# Mutational analysis of a minibinder against TsaE

The target was TsaE from the Parcubacteria group, a protein of tRNA threonylcarbamoyladenosine biosynthesis, and the sequence used may represent a single domain. All complexes were modeled, so the structures and binding outcomes described here are predictions rather than measurements.

Target sequence: MKYVSKSSQDTHQIAQDFLNTIQYHIGDSYVVALQGDLGSGKTAFTQEVGKILGVKENMHSPTFVIEKIYAIDFKNFKRLIHIDAYRLEKEQELLHLGWEEIIKEPENLIFLEWPENVSDIVPERARKIYFKFIDDTTREISFDEAQDKSYE

Starting minibinder, 86 residues: GEEEEELEELREIVEEVVEEVEEMIEEARENGNPEIEISPEMTEDGILFALKGPDDSGKEMTFIPLLRKNEIEEFLEWVEEFLENQ

Predicted structure:
Amino acid sequence: MKYVSKSSQDTHQIAQDFLNTIQYHIGDSYVVALQGDLGSGKTAFTQEVGKILGVKENMHSPTFVIEKIYAIDFKNFKRLIHIDAYRLEKEQELLHLGWEEIIKEPENLIFLEWPENVSDIVPERARKIYFKFIDDTTREISFDEAQDKSYE
Amino acid sequence: GEEEEELEELREIVEEVVEEVEEMIEEARENGNPEIEISPEMTEDGILFALKGPDDSGKEMTFIPLLRKNEIEEFLEWVEEFLENQ
């Protein structure tokens, strides 16, 4: 699926459409890998996801704030976890944040920005969203259809 | 040895940072702001600080910085802003 966003309202709707594709999940955590260049809309998308899921936080975060964890109630998920690996230079840095433990928790919904900086430890099951800068007001957002469903 | 002395210096820095943040938190609490917790951990790749407290709706949120030594002043400024915006 491919979408064009020209406003925060467009990005909000695209985030809602994405969340609607998530089936009831069992097993390990649900990992969403956000790929795209700087300024391609990844952070704006994760902010809209947070708003839809009831997150009431609006603080700017410096690059040394790697991980944010929020309490949510969405399908089987109880935690929304945003990780921004922009400044990370090696996988060990993400491992210090408890990555191996958080990716095994079925109640964790995880959005990971800059997965290419930690690619060796991103699970193959991770769902991918691609962001492309088009112009100052326009981004392209695309994601794969959910492949295998363990529950209907 | 030299390695032991460097580790002790780092521990002292972490203790000072924790004390300063805890003083900021106590001052914020006296002004009626919500309770915030800090949990430091030293790692070979930096200083990990978990900051836990409520969001605007009262639900728990956690922010987890991983600091390099040269980021401590920027971190303390960010914590001050964090507490003012609660």

The site comprised a target strand (Ile66 to Ala71), the preceding loop bearing Met59, Pro62, Phe64 and Val65, and a loop and helix running from Arg87 to Leu97. In the starting complex, the binder's third strand paired with the target strand, its second helix covered the hydrophobic loop, and its first two strands reached the target helix. Each trial mutated the working design, the best so far, and was compared with it.

## Trial 1: E74R/E81K

This double charge reversal in the binder's second helix was predicted to be deleterious. Arg74 still packed against target Phe64, but Lys81 only grazed target Met59, where Glu81 had rested. Binder Leu48 also left target Leu97. Neither mutation could be blamed individually, and the starting design was retained.

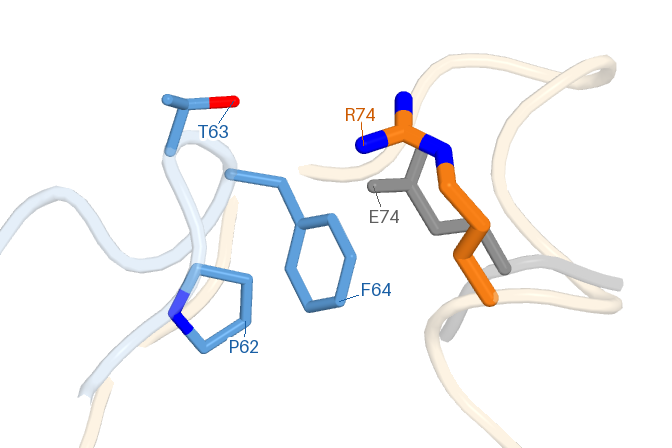
E74R near target Pro62, Thr63 and Phe64, with the old side chain gray, the new one orange and target residues blue. Each close-up shows one of several predicted models, with close polar atoms joined by dashes; the discussion ignores those that don't recur across predictions.

## Trial 2: E44N

E44N was predicted to be neutral and was not adopted. Both glutamate and asparagine at this binder loop position merely brushed target His96, suggesting that the charge contributed little.

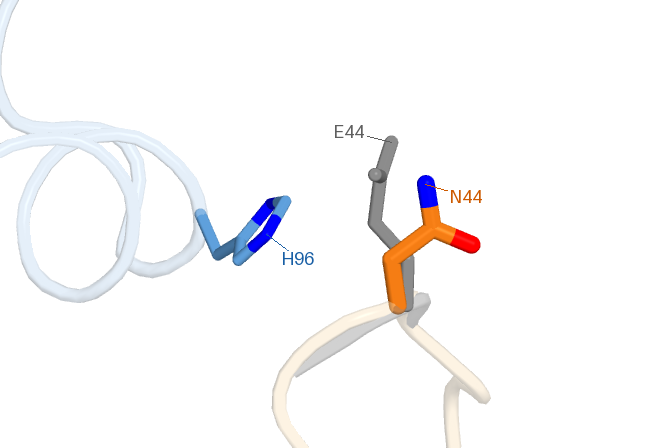
E44N beside target His96.

## Trial 3: E81P

Proline at position 81 was predicted to be strongly deleterious. It made no steady contact to replace Glu81's packing on target Met59, and binder Met61 lost target Glu57. Proline lacks the amide hydrogen needed for helical hydrogen bonding, so it may have disturbed the second helix.

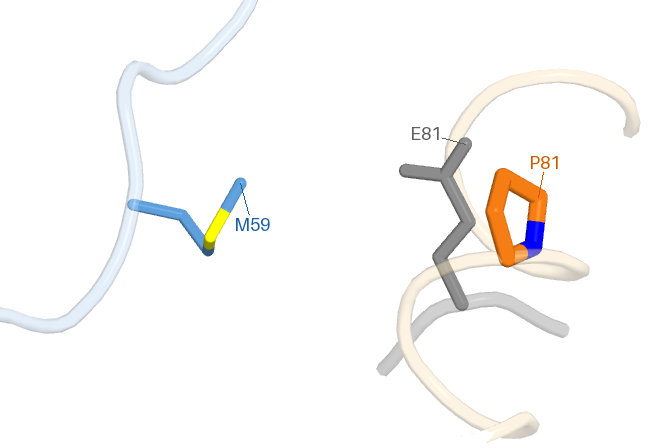
E81P beside target Met59.

## Trial 4: T43L/T62M

Together, these strand mutations were predicted to be deleterious. Leu43 kept threonine's contact with target His96, and Met62 kept the backbone pairing and packing with target Ile69. However, binder Asp45 lost its hydrogen bond and packing with His96 and sat near the like-charged target Glu93, a possible source of the penalty.

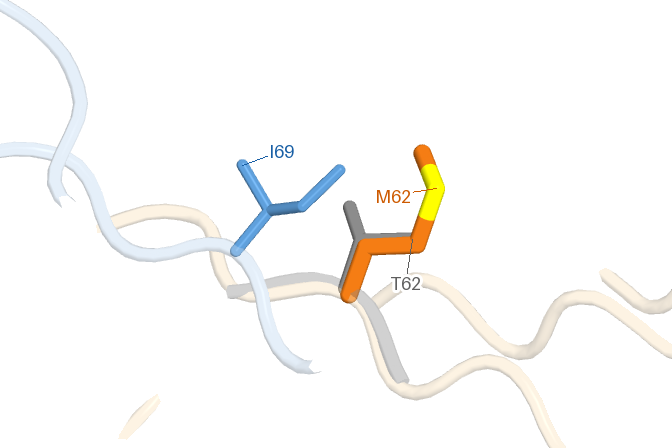
T62M beside target Ile69.

## Trial 5: T62Q/R68D

T62Q/R68D was predicted to be severely deleterious. Gln62 preserved the contacts with target Ile69, whereas Asp68, in a binder loop, largely gave up arginine's packing against target Arg87. Binder Asp55 and Asp56 also lost contacts with target Lys56. Removing a like-charge pair evidently did not compensate, although losing the strand-favoring threonine could also have mattered.

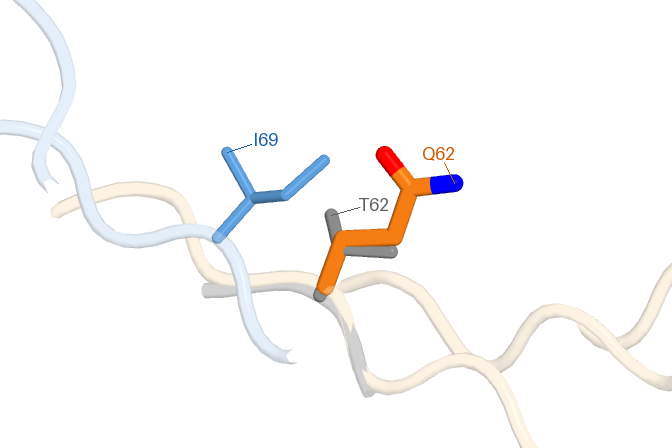
T62Q beside target Ile69.

## Trial 6: F82M

The prediction for F82M, in the second helix, was neutral. Methionine packed on target Met59 as phenylalanine had, so an aromatic ring appeared unnecessary. Binder Asp55 and Asp56 again lost contacts with target Lys56, this time without a net penalty. The working design stayed unchanged.

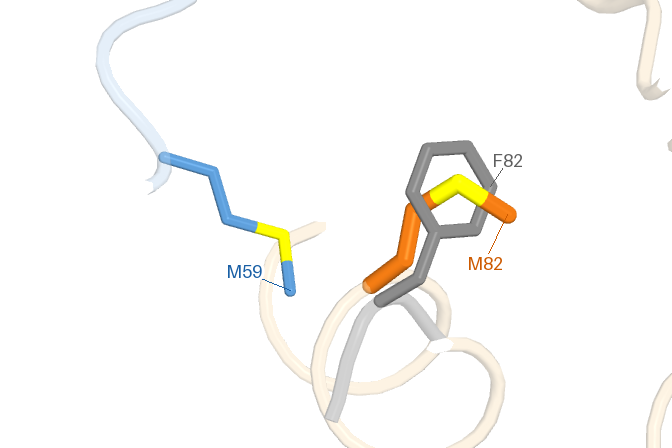
F82M beside target Met59.

## Trial 7: L67Y/R68K

These adjacent mutations were predicted to be highly deleterious, and the binder adopted a different pose. Leu67, ending the third strand, had packed on target Phe64; Tyr67 instead met target Lys90 and hydrogen-bonded to Glu93. Lys68 traded arginine's packing on target Arg87 for a hydrogen bond to its backbone, contact with Glu89 and a salt bridge with Glu93. The new polar contacts apparently could not replace the original fit.

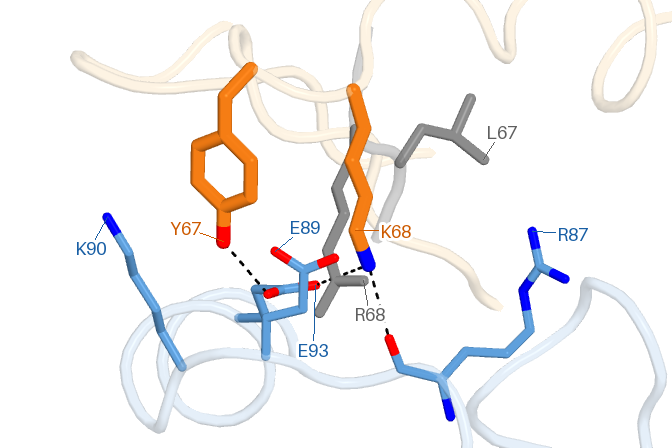
L67Y/R68K near target Arg87, Glu89, Lys90 and Glu93, with the old binder laid onto the new pose.

## Trial 8: M61Q

M61Q, in the third strand, was predicted to be beneficial. Methionine had packed on target Glu57 and Tyr70, while glutamine kept only Tyr70, which binder Phe63 now also touched. Binder Asp55 and Asp56 lost contacts with target Lys56. A polar amide may suit this charged surroundings better than methionine, but the contacts did not clearly explain the gain. The variant became the working design.

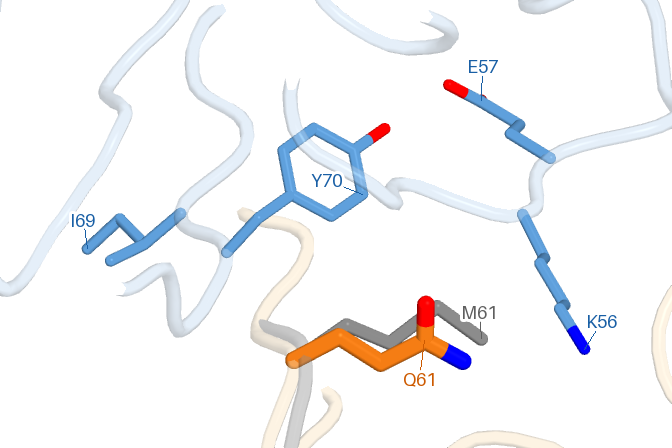
M61Q near target Lys56, Glu57, Ile69 and Tyr70.

## Trial 9: E74M/W78Y

This pair in the second helix was predicted to be strongly deleterious. Met74 packed on target Phe64 as glutamate had, and Tyr78 kept tryptophan's partners, target Met59, Pro62 and Val65, while adding Phe64. The contacts therefore did not account for the loss, though a smaller ring might cover the loop less fully.

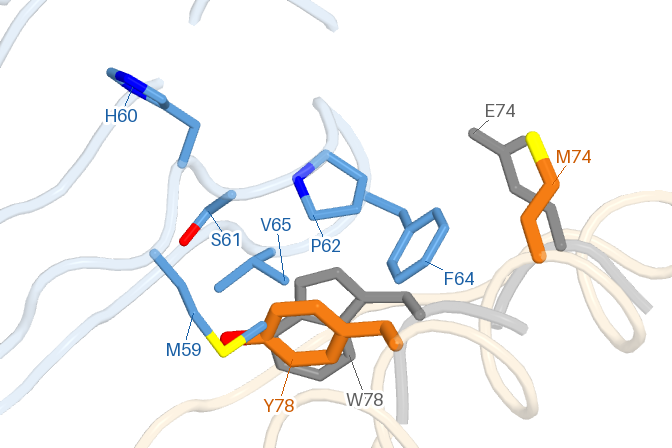
E74M/W78Y near target Met59, His60, Ser61, Pro62, Phe64 and Val65.

## Trial 10: F63L

Leucine at position 63 was predicted to be deleterious. From the third strand, phenylalanine had reached target Val65, Lys68 and Tyr70, but leucine touched only Lys68. Renewed contacts with target Lys56 did not offset the change, suggesting that a flat ring fitted this surface better.

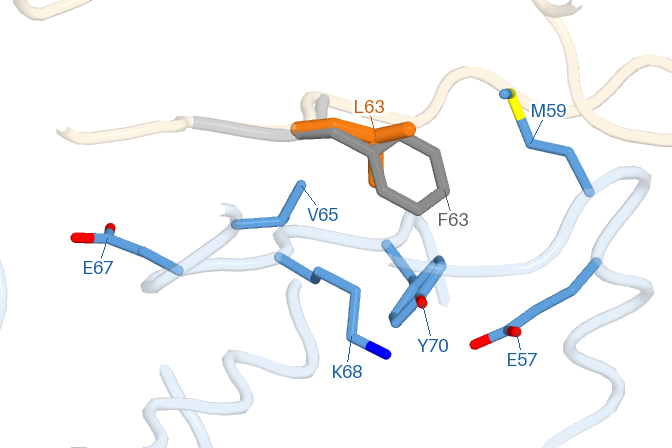
F63L near target Glu57, Met59, Val65, Glu67, Lys68 and Tyr70.

## Trial 11: L66I/F75W

A strongly deleterious effect was predicted for L66I/F75W. In the third strand, Ile66 kept its backbone bonds to target Phe64 and Arg87 but packed on target Ile66 and Leu97 instead of Glu93. In the second helix, Trp75 added target Val65 to the existing Phe64 contact, while binder Trp78 lost Val65. The larger ring may have crowded its neighbor, although the mutations were not tested separately.

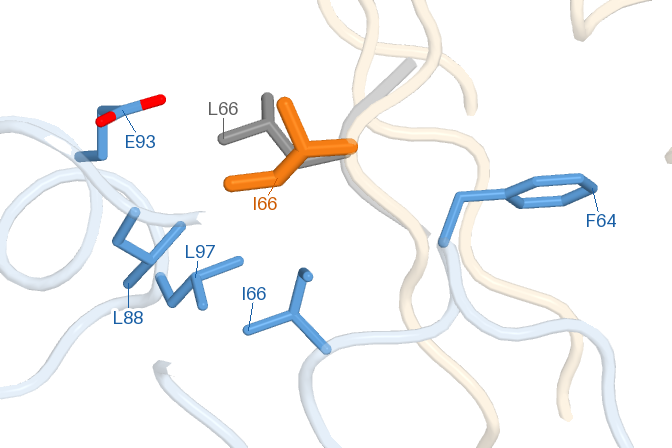
L66I near target Phe64, Ile66, Leu88, Glu93 and Leu97.

## Trial 12: L66M

L66M was predicted to be deleterious. Methionine retained leucine's backbone bonds and Glu93 contact and also reached target Leu97. Elsewhere, binder Phe63 left target Tyr70 and binder Arg68 stopped packing on target Arg87, both as in the preceding trial. Leucine's shape may seat the strand more accurately.

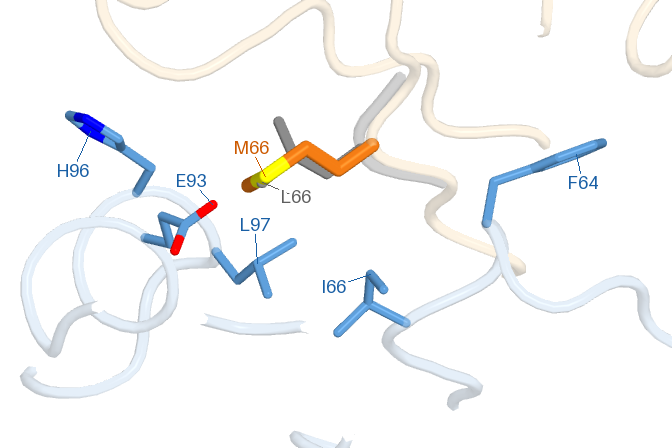
L66M near target Phe64, Ile66, Glu93, His96 and Leu97.

## Trial 13: L66G

Glycine at position 66 was predicted to be severely deleterious, and the binder could not be placed reliably. Leucine had joined backbone bonds to target Phe64 and Arg87 with packing on Glu93. Removing its side chain probably left a gap and loosened the strand.

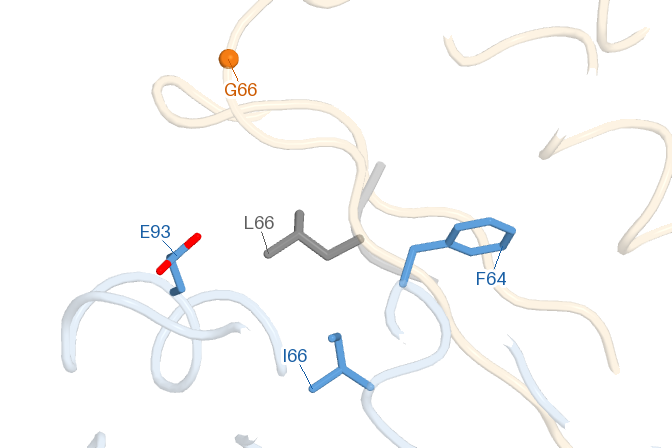
L66G near target Phe64, Ile66 and Glu93, with the variant laid onto the earlier design's pose.

## Trial 14: E20K/F63H

E20K/F63H was predicted to be beneficial and was carried into the working design. Position 20, in the first helix, made no steady target contact before or after. His63 lost target Tyr70 but kept Lys68 and, unlike leucine, Val65. A polar ring may suit this mixed surface, but the gain could not be assigned to either mutation.

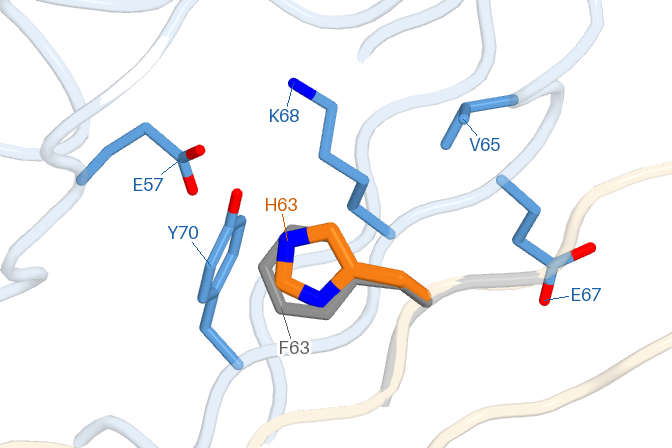
F63H near target Glu57, Val65, Glu67, Lys68 and Tyr70.

## Trial 15: W78Y

On its own, W78Y was predicted to be strongly deleterious. Tyrosine kept target Met59, Pro62 and Val65 but lost Phe64. Binder His63 also left Val65, and binder Arg68 lost a hydrogen bond to the backbone of target Arg87. Since Tyr78 had touched Phe64 in trial 9 and still fared poorly, the broader indole surface was probably what mattered.

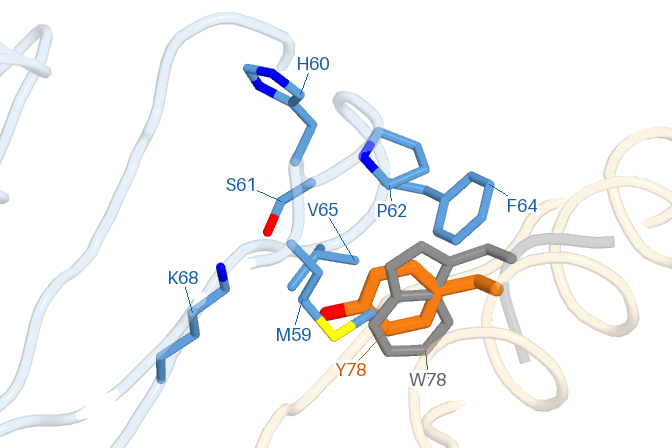
W78Y near target Met59, His60, Ser61, Pro62, Phe64, Val65 and Lys68.

## Trial 16: E41Q/G46K

These mutations in the first and second strands were predicted to be deleterious. Neither position had steadily contacted the target; now Gln41 grazed target His96 and Lys46 formed salt bridges with target Glu89 and Glu93. Binder Asp45, however, lost its hydrogen bond to His96, and its salt bridge with target Lys90 passed to binder Glu44. Replacing glycine may have reshaped the adjoining loop.

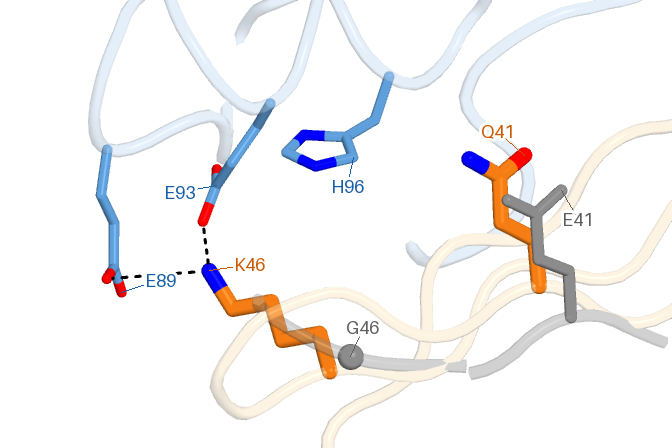
E41Q/G46K near target Glu89, Glu93 and His96.

## Trial 17: E81I

Isoleucine at position 81 was predicted to be neutral and was not kept. It gave up glutamate's packing on target Met59, so that contact appeared dispensable. Proline's penalty in trial 3 thus more likely arose from the backbone.

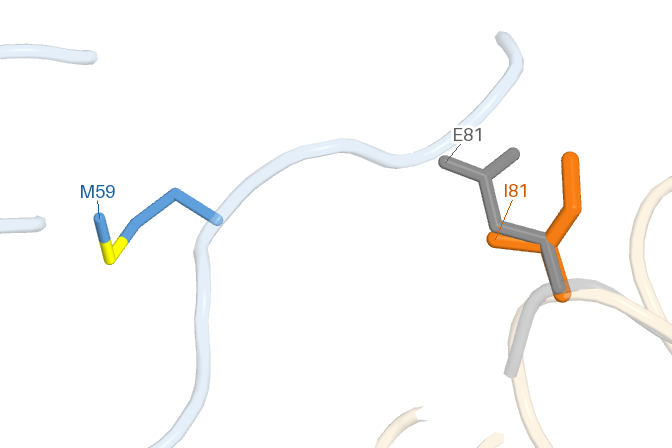
E81I beside target Met59.

## The final design and the target's preferences

The best design, from trial 14, carried E20K/M61Q/F63H. It had a confidently modeled interface and was predicted to bind far better than the starting design.

Final sequence: GEEEEELEELREIVEEVVEKVEEMIEEARENGNPEIEISPEMTEDGILFALKGPDDSGKEQTHIPLLRKNEIEEFLEWVEEFLENQ

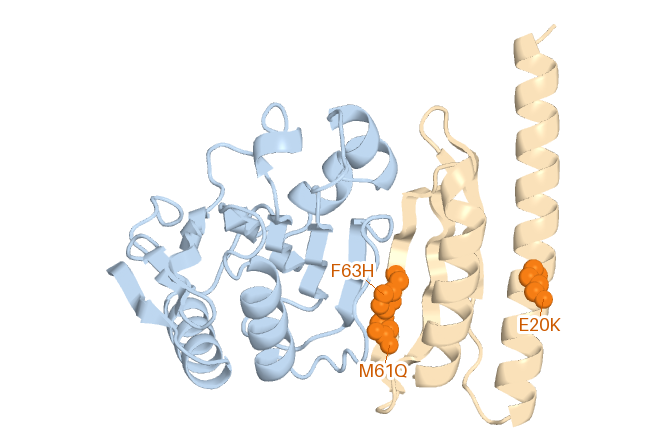
The final complex, with the target pale blue, the binder pale orange and side chains that differ from the start as orange spheres.

The predictions favored a binder strand paired with the target through the backbones of Glu60, Thr62, Ile64 and Leu66. Along it, they preferred leucine at 66, polar glutamine at 61 and a flat ring at 63, where histidine accompanied Lys20. Over the target's hydrophobic loop they favored the large Trp78, with binder Leu67 and Phe75 against target Phe64. At the target's charged flank, the best design kept Asp45 against Lys90 and His96, and Arg68 against Arg87 and Glu93.

Binder positions 44, 81 and 82 tolerated the neutral substitutions described, and contacts with target Lys56 appeared expendable. The predictions argued against proline at 81, shrinking Trp78, replacing Leu66, and adding salt bridges at the expense of the existing pose or the Asp45 contacts.